Side-chain recognition between a nanobody and a GCN5-related N-acetyltransferase

A tryptophan on a helix was the most distinctive residue of this site on a GCN5-related N-acetyltransferase from Burkholderiales, offering a broad nonpolar ring and a hydrogen-bond donor. All structures and effects on binding described here were computed, and reflect a prediction model's judgment of the interface rather than any measurement.

Target sequence: MIPVMLSLAPVAACDFEEMLAIRMETLRESLERLGRFDPARARERLEAGFAPEYMRHIVQDDQRVGYITLRPASGQVPRTLQLDHLYIRPIFQSGGIGAWALDWAKAQALLQDCDITLSALKQSAANRFYLRHGFIQVGESEFDLDYRWSQSRGVPA

Starting nanobody sequence: QVQLAESGGGLVQAGGSLRLSCAASGRISKNFAMGWFRQAPGKERDFVAGIIPFFDSAYYADSVKGRFTITRDNYKNTLYLQMDSLKPEDTAVYYCKGVRVGASFQGSYQVWGQGTLVTVSS

This is the structural model for those sequences.
């Protein structure tokens, strides 16, 4: 059996439409449950956050299966990375790809001596995923729960 | 076990250049990320630059972008920091850091070098 090959690849400006499609595909069920699925809003949100230098395609066996966005949170003390996006296309979910990508984000945080913060839609499966992977809820807004991963929880003895 | 040894620090006038080296010894896995931190007197240790495995991308603190260049020689297992256009505020002890993240994160470790002093005079 040939092992599954996972990697990260650079994002270019021309990838926007593909990434928008992945975002919508990944969030559709959760947003429909909240009554908030809106393709125009999805485009606007991705446009506002589109920053290729902090974005990476997640690639499995030469196929783009998702993407991850990890950027500095400017002006934060202690230094913090914001995990804005971790989206895996539904047909590739439950294969450990999200955990693999999250381990990459944690390695980045360890290398840079940072914490990680993120927000997840209320009532989405993402909340259980982040809790299972060592994140702690630190806040709440109208539609999101806010999470933090601290180095002290992920640093080996 | 991996050990890190820095070299190349010294005294330089503002506007000058230095090149730091960090030699990694021991068995270096492909997942081993390396970076530079610095600690000025009376301040906390701050991130300067890093290289991530599998991607070979460099990341820089905003204060050094455009002036510093990080590179890694995987054959020699040596990390370099080319520091150009040095300013007095770059004065610090520079530390090499290595990080390995295990598959479950529990096999992860980090290691620090002992540091090399860089002094930038006016």
């Amino acid at each position: 059996m040939i092992p599954v090959m996972l990697s990260l690849a650079p994002v270019a400006a021309c990838d926007f439409e593909e990434m928008l499609a992945i975002r919508m595909e990944t969030l559709r069920e959760s947003l429909e449950r909240l009554g908030r699925f809106d393709p125009a809003r999805a485009r606007e949100r991705l446009e506002a956050g589109f920053a290729p230098e902090y974005m990476r395609h997640i690639v499995q066996d030469d196929q783009r299966v998702g993407y991850i966005t990890l950027r500095p949170a400017s002006g934060q003390v202690p230094r913090t990375l914001q995990l804005d996006h971790l989206y895996i296309r539904p047909i590739f979910q439950s294969g450990g790809i999200g955990a693999w990508a999250l381990d990459w984000a944690k390695a980045q945080a360890l290398l840079q001596d940072c914490d990680i913060t993120l927000s997840a839609l209320k009532q989405s499966a993402a909340n259980r995923f982040y809790l299972r992977h060592g994140f702690i809820q630190v806040g709440e807004s109208e539609f999101d729960l806010d999470y933090r991963w601290s180095q002290s929880r992920g640093v080996p003895a | 076990q991996v050990q890190l040894a820095e070299s190349g620090g010294g005294l330089v006038q503002a506007g000058g250049s230095l090149r730091l080296s960090c030699a990694a010894s021991g068995r270096i896995s492909k997942n081993f990320a390396m970076g530079w931190f610095r600690q000025a007197p009376g301040k906390e240790r701050d991130f300067v630059a890093g290289i991530i495995p599998f991607f070979d991308s460099a990341y820089y603190a905003d204060s050094v972008k455009g002036r510093f260049t990080i590179t890694r020689d995987n054959y020699k297992n040596t990390l370099y920091l080319q520091m150009d256009s040095l300013k007095p505020e770059d004065t610090a002890v520079y530390y090499c850091k290595g990080v390995r993240v295990g598959a479950s994160f529990q096999g992860s470790y980090q290691v620090w070098g002992q540091g090399t002093l860089v002094t930038v005079s006016s």

Numbering runs sequentially along each chain and follows no antibody scheme. The tryptophan, Trp104, shared its helix with Ala107, Gln108, Leu110 and Leu111. The nanobody met this helix with CDR2, CDR3 and the framework residues Phe37 and Phe47. Every mutation was made in the nanobody, and each variant was built on and compared with the best design so far, called the template.

1. Lysine 97 to arginine with phenylalanine 105 to valine, both in CDR3, was inferior by the score. Lys97 had hydrogen-bonded to the backbone of target Leu110, while Phe105 lay against target Lys106, Leu110, Trp149 and Gly154. The variant could not be placed reliably; the bulkier charged group or the missing ring could have been responsible.

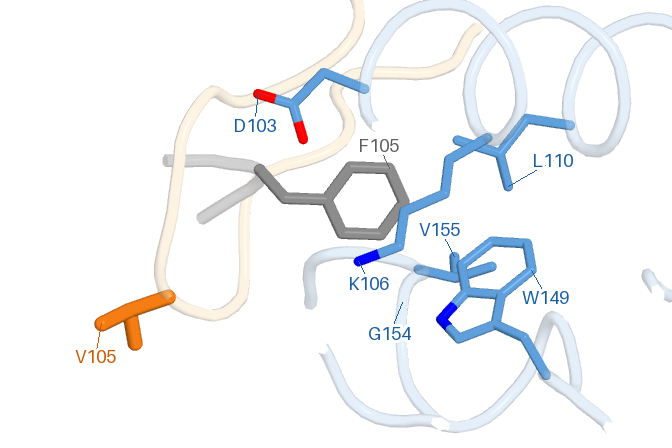
Phenylalanine 105 to valine, overlaid on the earlier pose, with the old side chain gray, the new one orange, and target residues including Lys106, Leu110 and Trp149 blue. Only one of the repeated predictions is pictured each time, with dashes for its possible hydrogen bonds; a bond that most other predictions lack is treated as absent in the text.

2. Serine 57 to lysine with valine 101 to serine was predicted to be strongly deleterious. Ser57 had grazed target Arg56, and Val101 had covered target Ala107. No dependable complex emerged. Like charges brought together and a weakened nonpolar contact were both plausible causes.

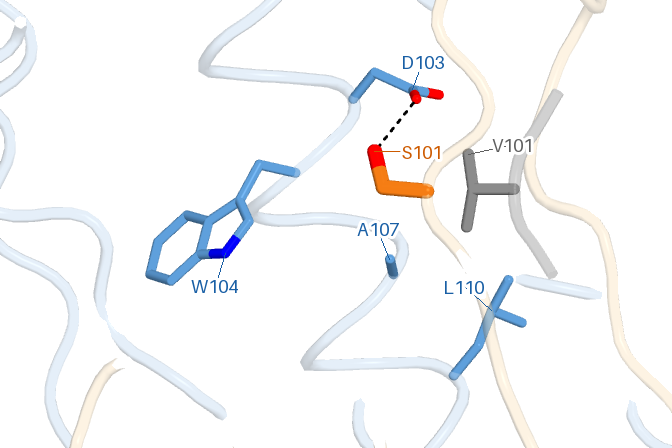
Valine 101 to serine, near target Trp104, Ala107 and Leu110.

3. The CDR2 mutations isoleucine 51 to arginine and phenylalanine 55 to leucine were together predicted to be neutral, and the template was retained. Position 51 only brushed target Leu111 in either form. Leu55 kept the contact with target Leu8 and exchanged Pro10 for Trp104, while nanobody Ile52 reached Leu111. One greasy side chain apparently stood in for another.

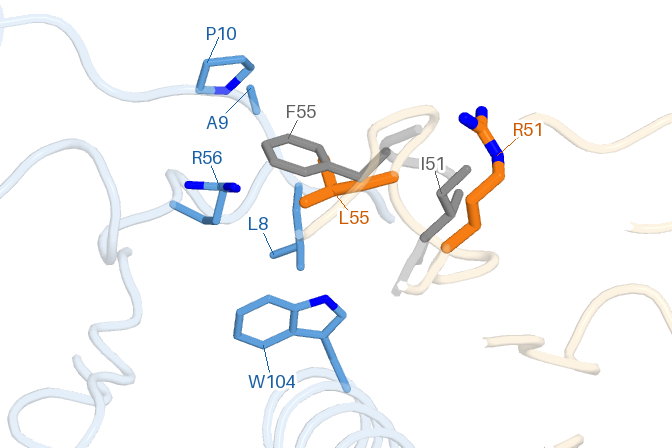
Phenylalanine 55 to leucine and isoleucine 51 to arginine, with target Leu8, Pro10 and Trp104.

4. Changing tyrosine 59 to asparagine and lysine 97 to histidine gave an inferior score. Both original residues had made hydrogen bonds, Tyr59 to target Gln108 and Lys97 to the target backbone. The shorter replacements may not have preserved them, but the variant's placement was too uncertain to tell.

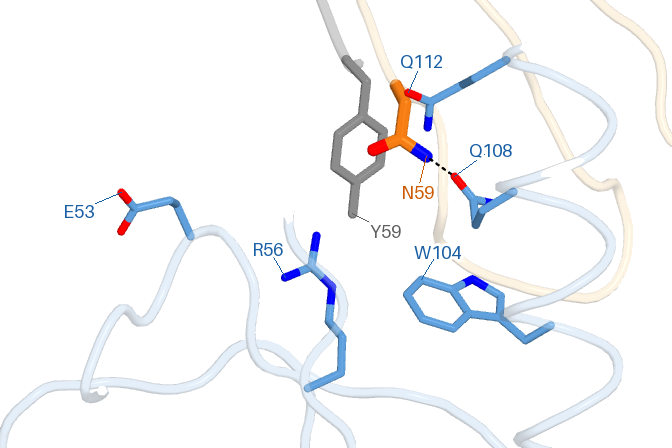
Tyrosine 59 to asparagine, near target Arg56, Gln108 and Gln112.

5. Alanine 58 to threonine in CDR2 with glutamine 106 to arginine in CDR3 was superior by the score and became the template. Neither position held a persistent target contact before or after. Nanobody Ile52 gained target Leu111, but so it had in variant 3, and the contacts left the improvement unexplained.

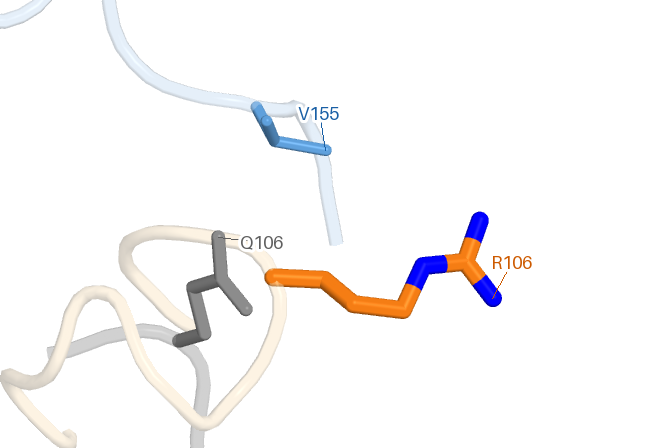
Glutamine 106 to arginine, with target Val155.

6. For isoleucine 52 to phenylalanine with phenylalanine 105 to tyrosine, the prediction was strongly deleterious. Ile52 had nestled against target Ala107, Gln108 and Leu111, whereas Phe105 had no lasting contact in this template. The variant's position was unresolved, leaving crowding by a ring at 52 as a conjecture.

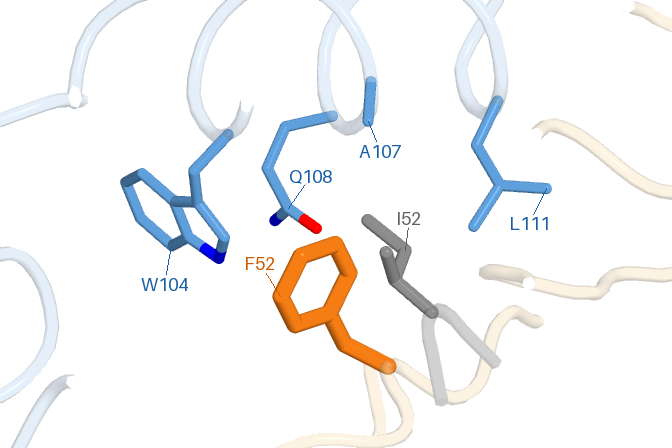
Isoleucine 52 to phenylalanine, with target Trp104, Ala107, Gln108 and Leu111.

7. Phenylalanine 105 to tyrosine, this time with serine 108 to alanine, scored as inferior. Neither ring at 105 engaged the target consistently, and Ala108 lost the serine's glancing contacts with target Leu110, Val155 and Pro156. Such small differences did not clearly account for the result.

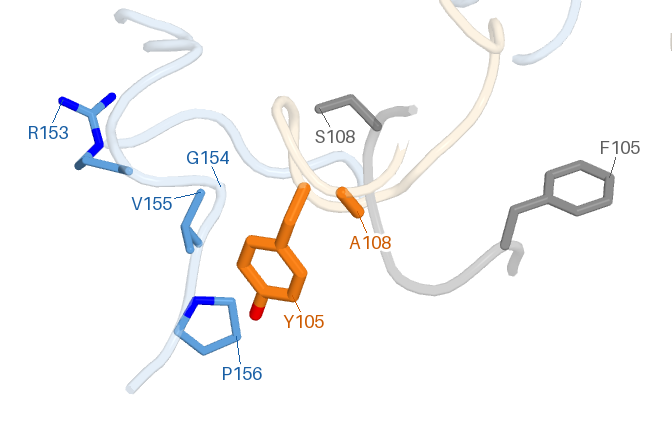
Phenylalanine 105 to tyrosine and serine 108 to alanine, with the old binder overlaid on the new pose, near target Arg153 to Pro156.

8. A variant combining isoleucine 52 to phenylalanine with serine 57 to threonine was far inferior by the score. Phe52 kept target Ala107 and Gln108 but traded Leu111 for Trp104. Position 57 remained marginal, skimming target Arg56 instead of Trp104. This second setback with Phe52 suggested that a flat ring fitted the helix less well than a compact, branched chain.

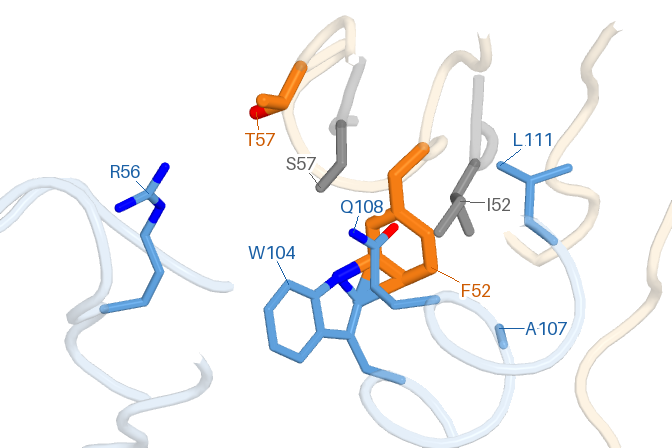
Isoleucine 52 to phenylalanine and serine 57 to threonine, with target Arg56, Trp104, Ala107 and Leu111.

9. Phenylalanine 55 to methionine with serine 108 to tyrosine was predicted to be deleterious. In this template Phe55 spanned target Leu8, Trp100, Asp103 and Trp104; methionine kept only Leu8 and Trp104. Tyr108 leaned on target Leu110 and Trp149, and nanobody Val101 reached Asp103. However, the binder shifted and its Lys97 lost a salt bridge to target Asp113, so the new contacts seemed to come at the expense of established ones.

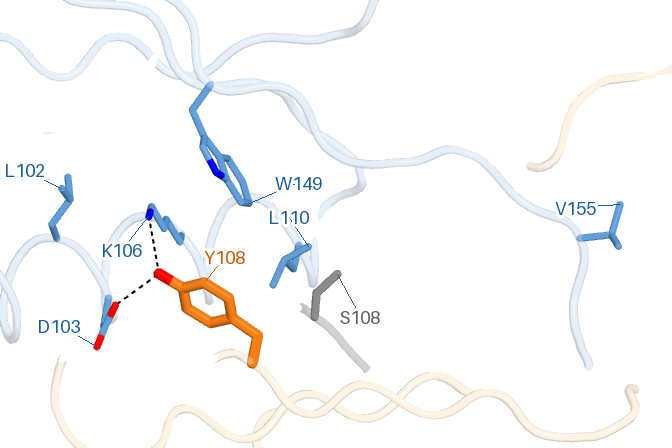
Serine 108 to tyrosine, with target Lys106, Leu110 and Trp149.

10. The score rated isoleucine 52 to leucine with phenylalanine 54 to leucine as far inferior. Phe54 had merely grazed target Trp100, while Ile52 sat squarely on the helix. No trustworthy placement was found. Leucine matches isoleucine in size but branches farther from the backbone, so shape at 52 may have mattered, although the change at 54 could not be excluded.

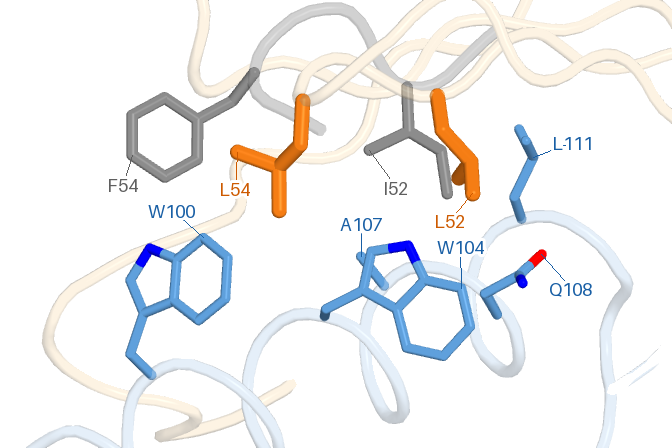
Isoleucine 52 to leucine and phenylalanine 54 to leucine, with target Trp100, Ala107, Gln108 and Leu111.

11. Pairing phenylalanine 55 to methionine with glycine 107 to isoleucine was deleterious in the prediction. Met55 retained only the target's two tryptophans, Trp100 and Trp104. Ile107 reached target Leu110 and Val155, which the glycine had not engaged, and nanobody Phe105 gained Asp103 and Ala107. These additions apparently failed to offset the loss of the Tyr59 hydrogen bond to target Gln108 and of the contacts of Phe37 and Val99 with target Leu111 and Leu110, respectively.

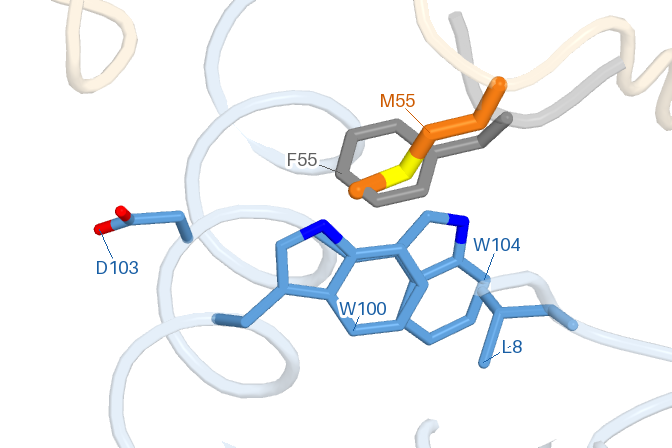
Phenylalanine 55 to methionine, with target Leu8, Trp100, Asp103 and Trp104.

12. Alanine 33 to asparagine in CDR1 with serine 57 to threonine was predicted to be strongly beneficial and became the template. Asn33 met target Leu111, where alanine had made no steady contact, while nanobody Phe37 and Ile52 released that leucine. Thr57 rested against target Leu8 and hydrogen-bonded to Trp104, which serine had only brushed; threonine's methyl and hydroxyl suit such a mixed surface. Nanobody Lys97 also gained a hydrogen bond to the Leu111 backbone. Thr57 had made neither of its new contacts in variant 8, so its value probably depended on its neighbors.

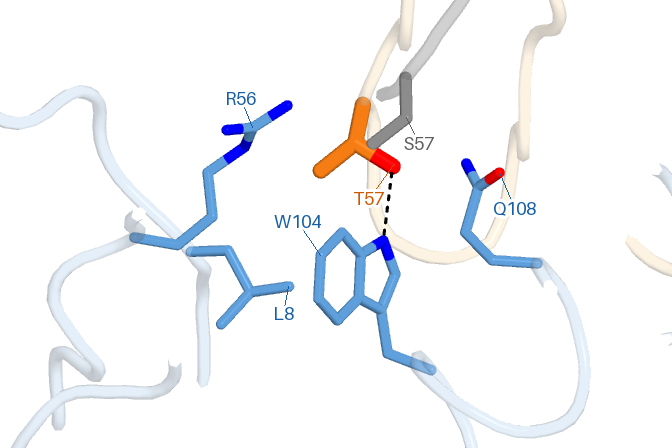
Serine 57 to threonine, with target Leu8, Arg56 and Trp104.

13. With phenylalanine 55 to glutamine and phenylalanine 105 to lysine, the score was far inferior. Gln55 kept just a faint touch on target Leu8. Lys105 abandoned target Asp103, Lys106, Ala107 and Leu110, which the ring had covered in this template. The binder slid and its Thr57 lost the bond to Trp104. Flexible polar chains seemed poor substitutes for these two nonpolar surfaces.

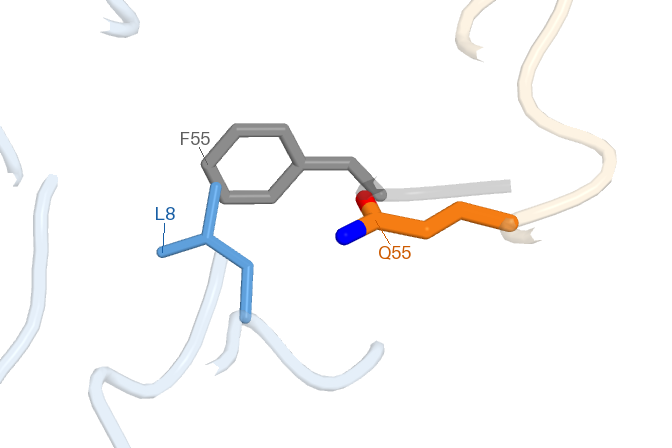
Phenylalanine 55 to glutamine, with the old binder overlaid on the new pose, beside target Leu8.

14. Lysine 97 to phenylalanine with serine 108 to tryptophan was predicted to be highly deleterious. Phe97 touched target Leu111 but could not donate the lysine's hydrogen bonds to the Leu110 and Leu111 backbone. The nanobody adopted a different pose, with its Trp108 against target Trp100, Asp103 and Trp104 and bonded to the Trp100 backbone. Loss of a polar anchor and added bulk could each have displaced it.

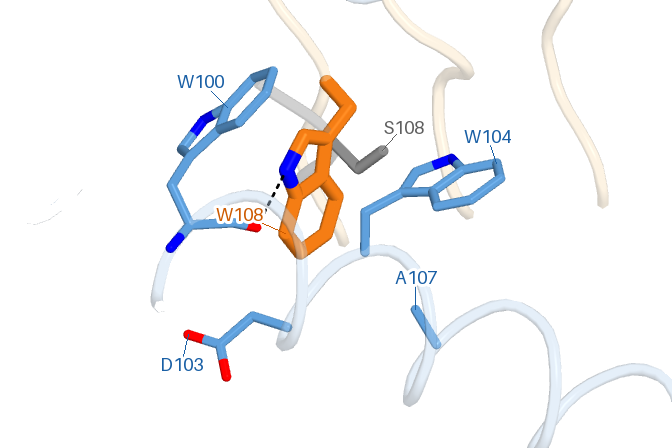
Serine 108 to tryptophan, with the old binder overlaid on the new pose, among target Trp100, Asp103 and Trp104.

15. Serine 108 to methionine with glutamine 110 to tryptophan, both in CDR3, scored as far inferior. Two peripheral residues became substantial contacts: Met108 with target Asp103, Lys106, Ala107 and Leu110, and Trp110 with Leu110. Yet the binder moved, its Ile52 leaving Ala107 and its Phe55 leaving Trp100 and Asp103. Bulk on this side apparently unseated CDR2.

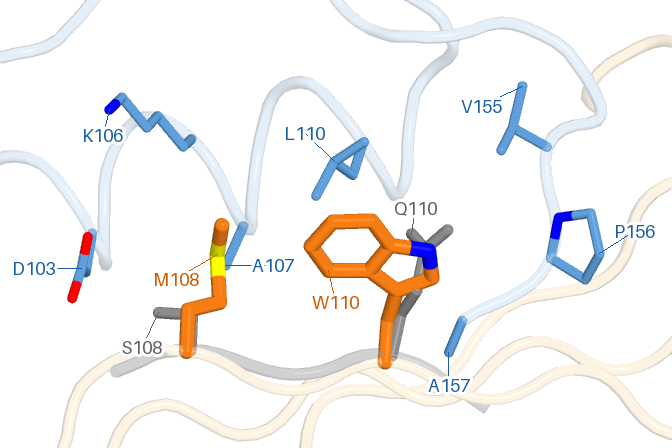
Serine 108 to methionine and glutamine 110 to tryptophan, with the old binder overlaid on the new pose, near target Lys106, Ala107 and Leu110.

16. A strongly deleterious effect was predicted for isoleucine 52 to leucine with phenylalanine 105 to tyrosine. Leu52 kept target Ala107 and Gln108 and added Leu111, but Tyr105 left the helix for target Gly154. The pose shifted, and nanobody Lys97 lost its bond to the Leu111 backbone. Both mutations had appeared in earlier inferior variants, so neither could be singled out.

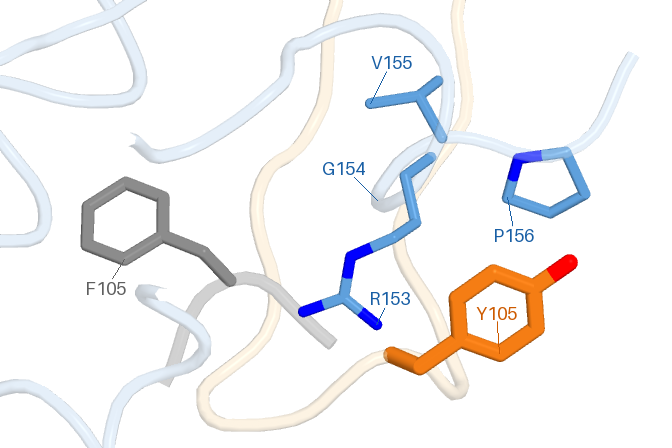
Phenylalanine 105 to tyrosine, with the old binder overlaid on the new pose, near target Arg153 to Pro156.

17. Tyrosine 59 to threonine with serine 104 to aspartate was superior by the score and was adopted. Tyr59 had lain against target Tyr54, Gln108 and Gln112 and bonded to the Leu70 backbone. Thr59 replaced all this with a hydrogen bond to Gln108, and nanobody Phe37 regained target Asp113. Nanobody position 104 made no steady contact in either form. A small hydroxyl-bearing residue seemed sufficient at 59, although the gain could not be assigned to one mutation.

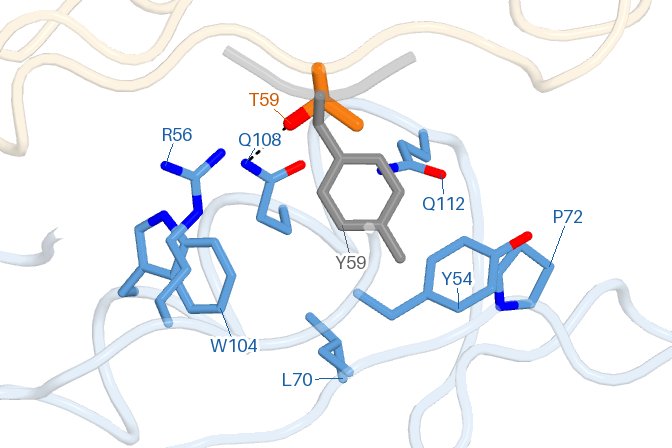
Tyrosine 59 to threonine, with target Tyr54, Leu70, Gln108 and Gln112.

Variant 17 was the best design overall, far superior to the start by the score and with a confidently predicted interface. It carried the mutations of variants 5, 12 and 17.

Final nanobody sequence: QVQLAESGGGLVQAGGSLRLSCAASGRISKNFNMGWFRQAPGKERDFVAGIIPFFDTTTYADSVKGRFTITRDNYKNTLYLQMDSLKPEDTAVYYCKGVRVGADFRGSYQVWGQGTLVTVSS

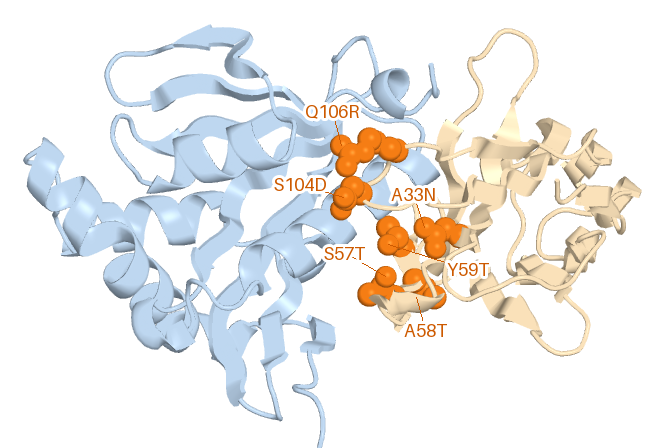
The final complex, with the target pale blue, the binder pale orange and the side chains that differ from the start as orange spheres.

The predictions favored a binder that covered the target helix with closely fitted nonpolar side chains: Phe55 over Leu8, Trp100 and Trp104; Ile52 on Ala107 and Gln108; Phe105 beside Lys106, Ala107 and Leu110; and Val99 against Leu110 and Leu111. Asn33 and the framework rings Phe37 and Phe47 enclosed the helix end at target Leu111 and Gln112.

Among polar contacts, they favored threonines at 57 and 59, bonded to target Trp104 and Gln108, and a lysine at 97, bonded to the backbone at the helix end. At the rim, nanobody Glu44 and Asp46 formed salt bridges with target Arg79, Asp62 bonded to target Tyr54, and the Thr58 backbone bonded to target Arg56.

They disfavored every variant that replaced Ile52, Lys97, Phe105 or Ser108, as well as those with methionine or glutamine at 55, where leucine was tolerated in the starting design. Because mutations came in pairs, these preferences remained inferences. The most consistent pattern to avoid was added bulk in CDR3 that won new contacts while disturbing those already made along the helix.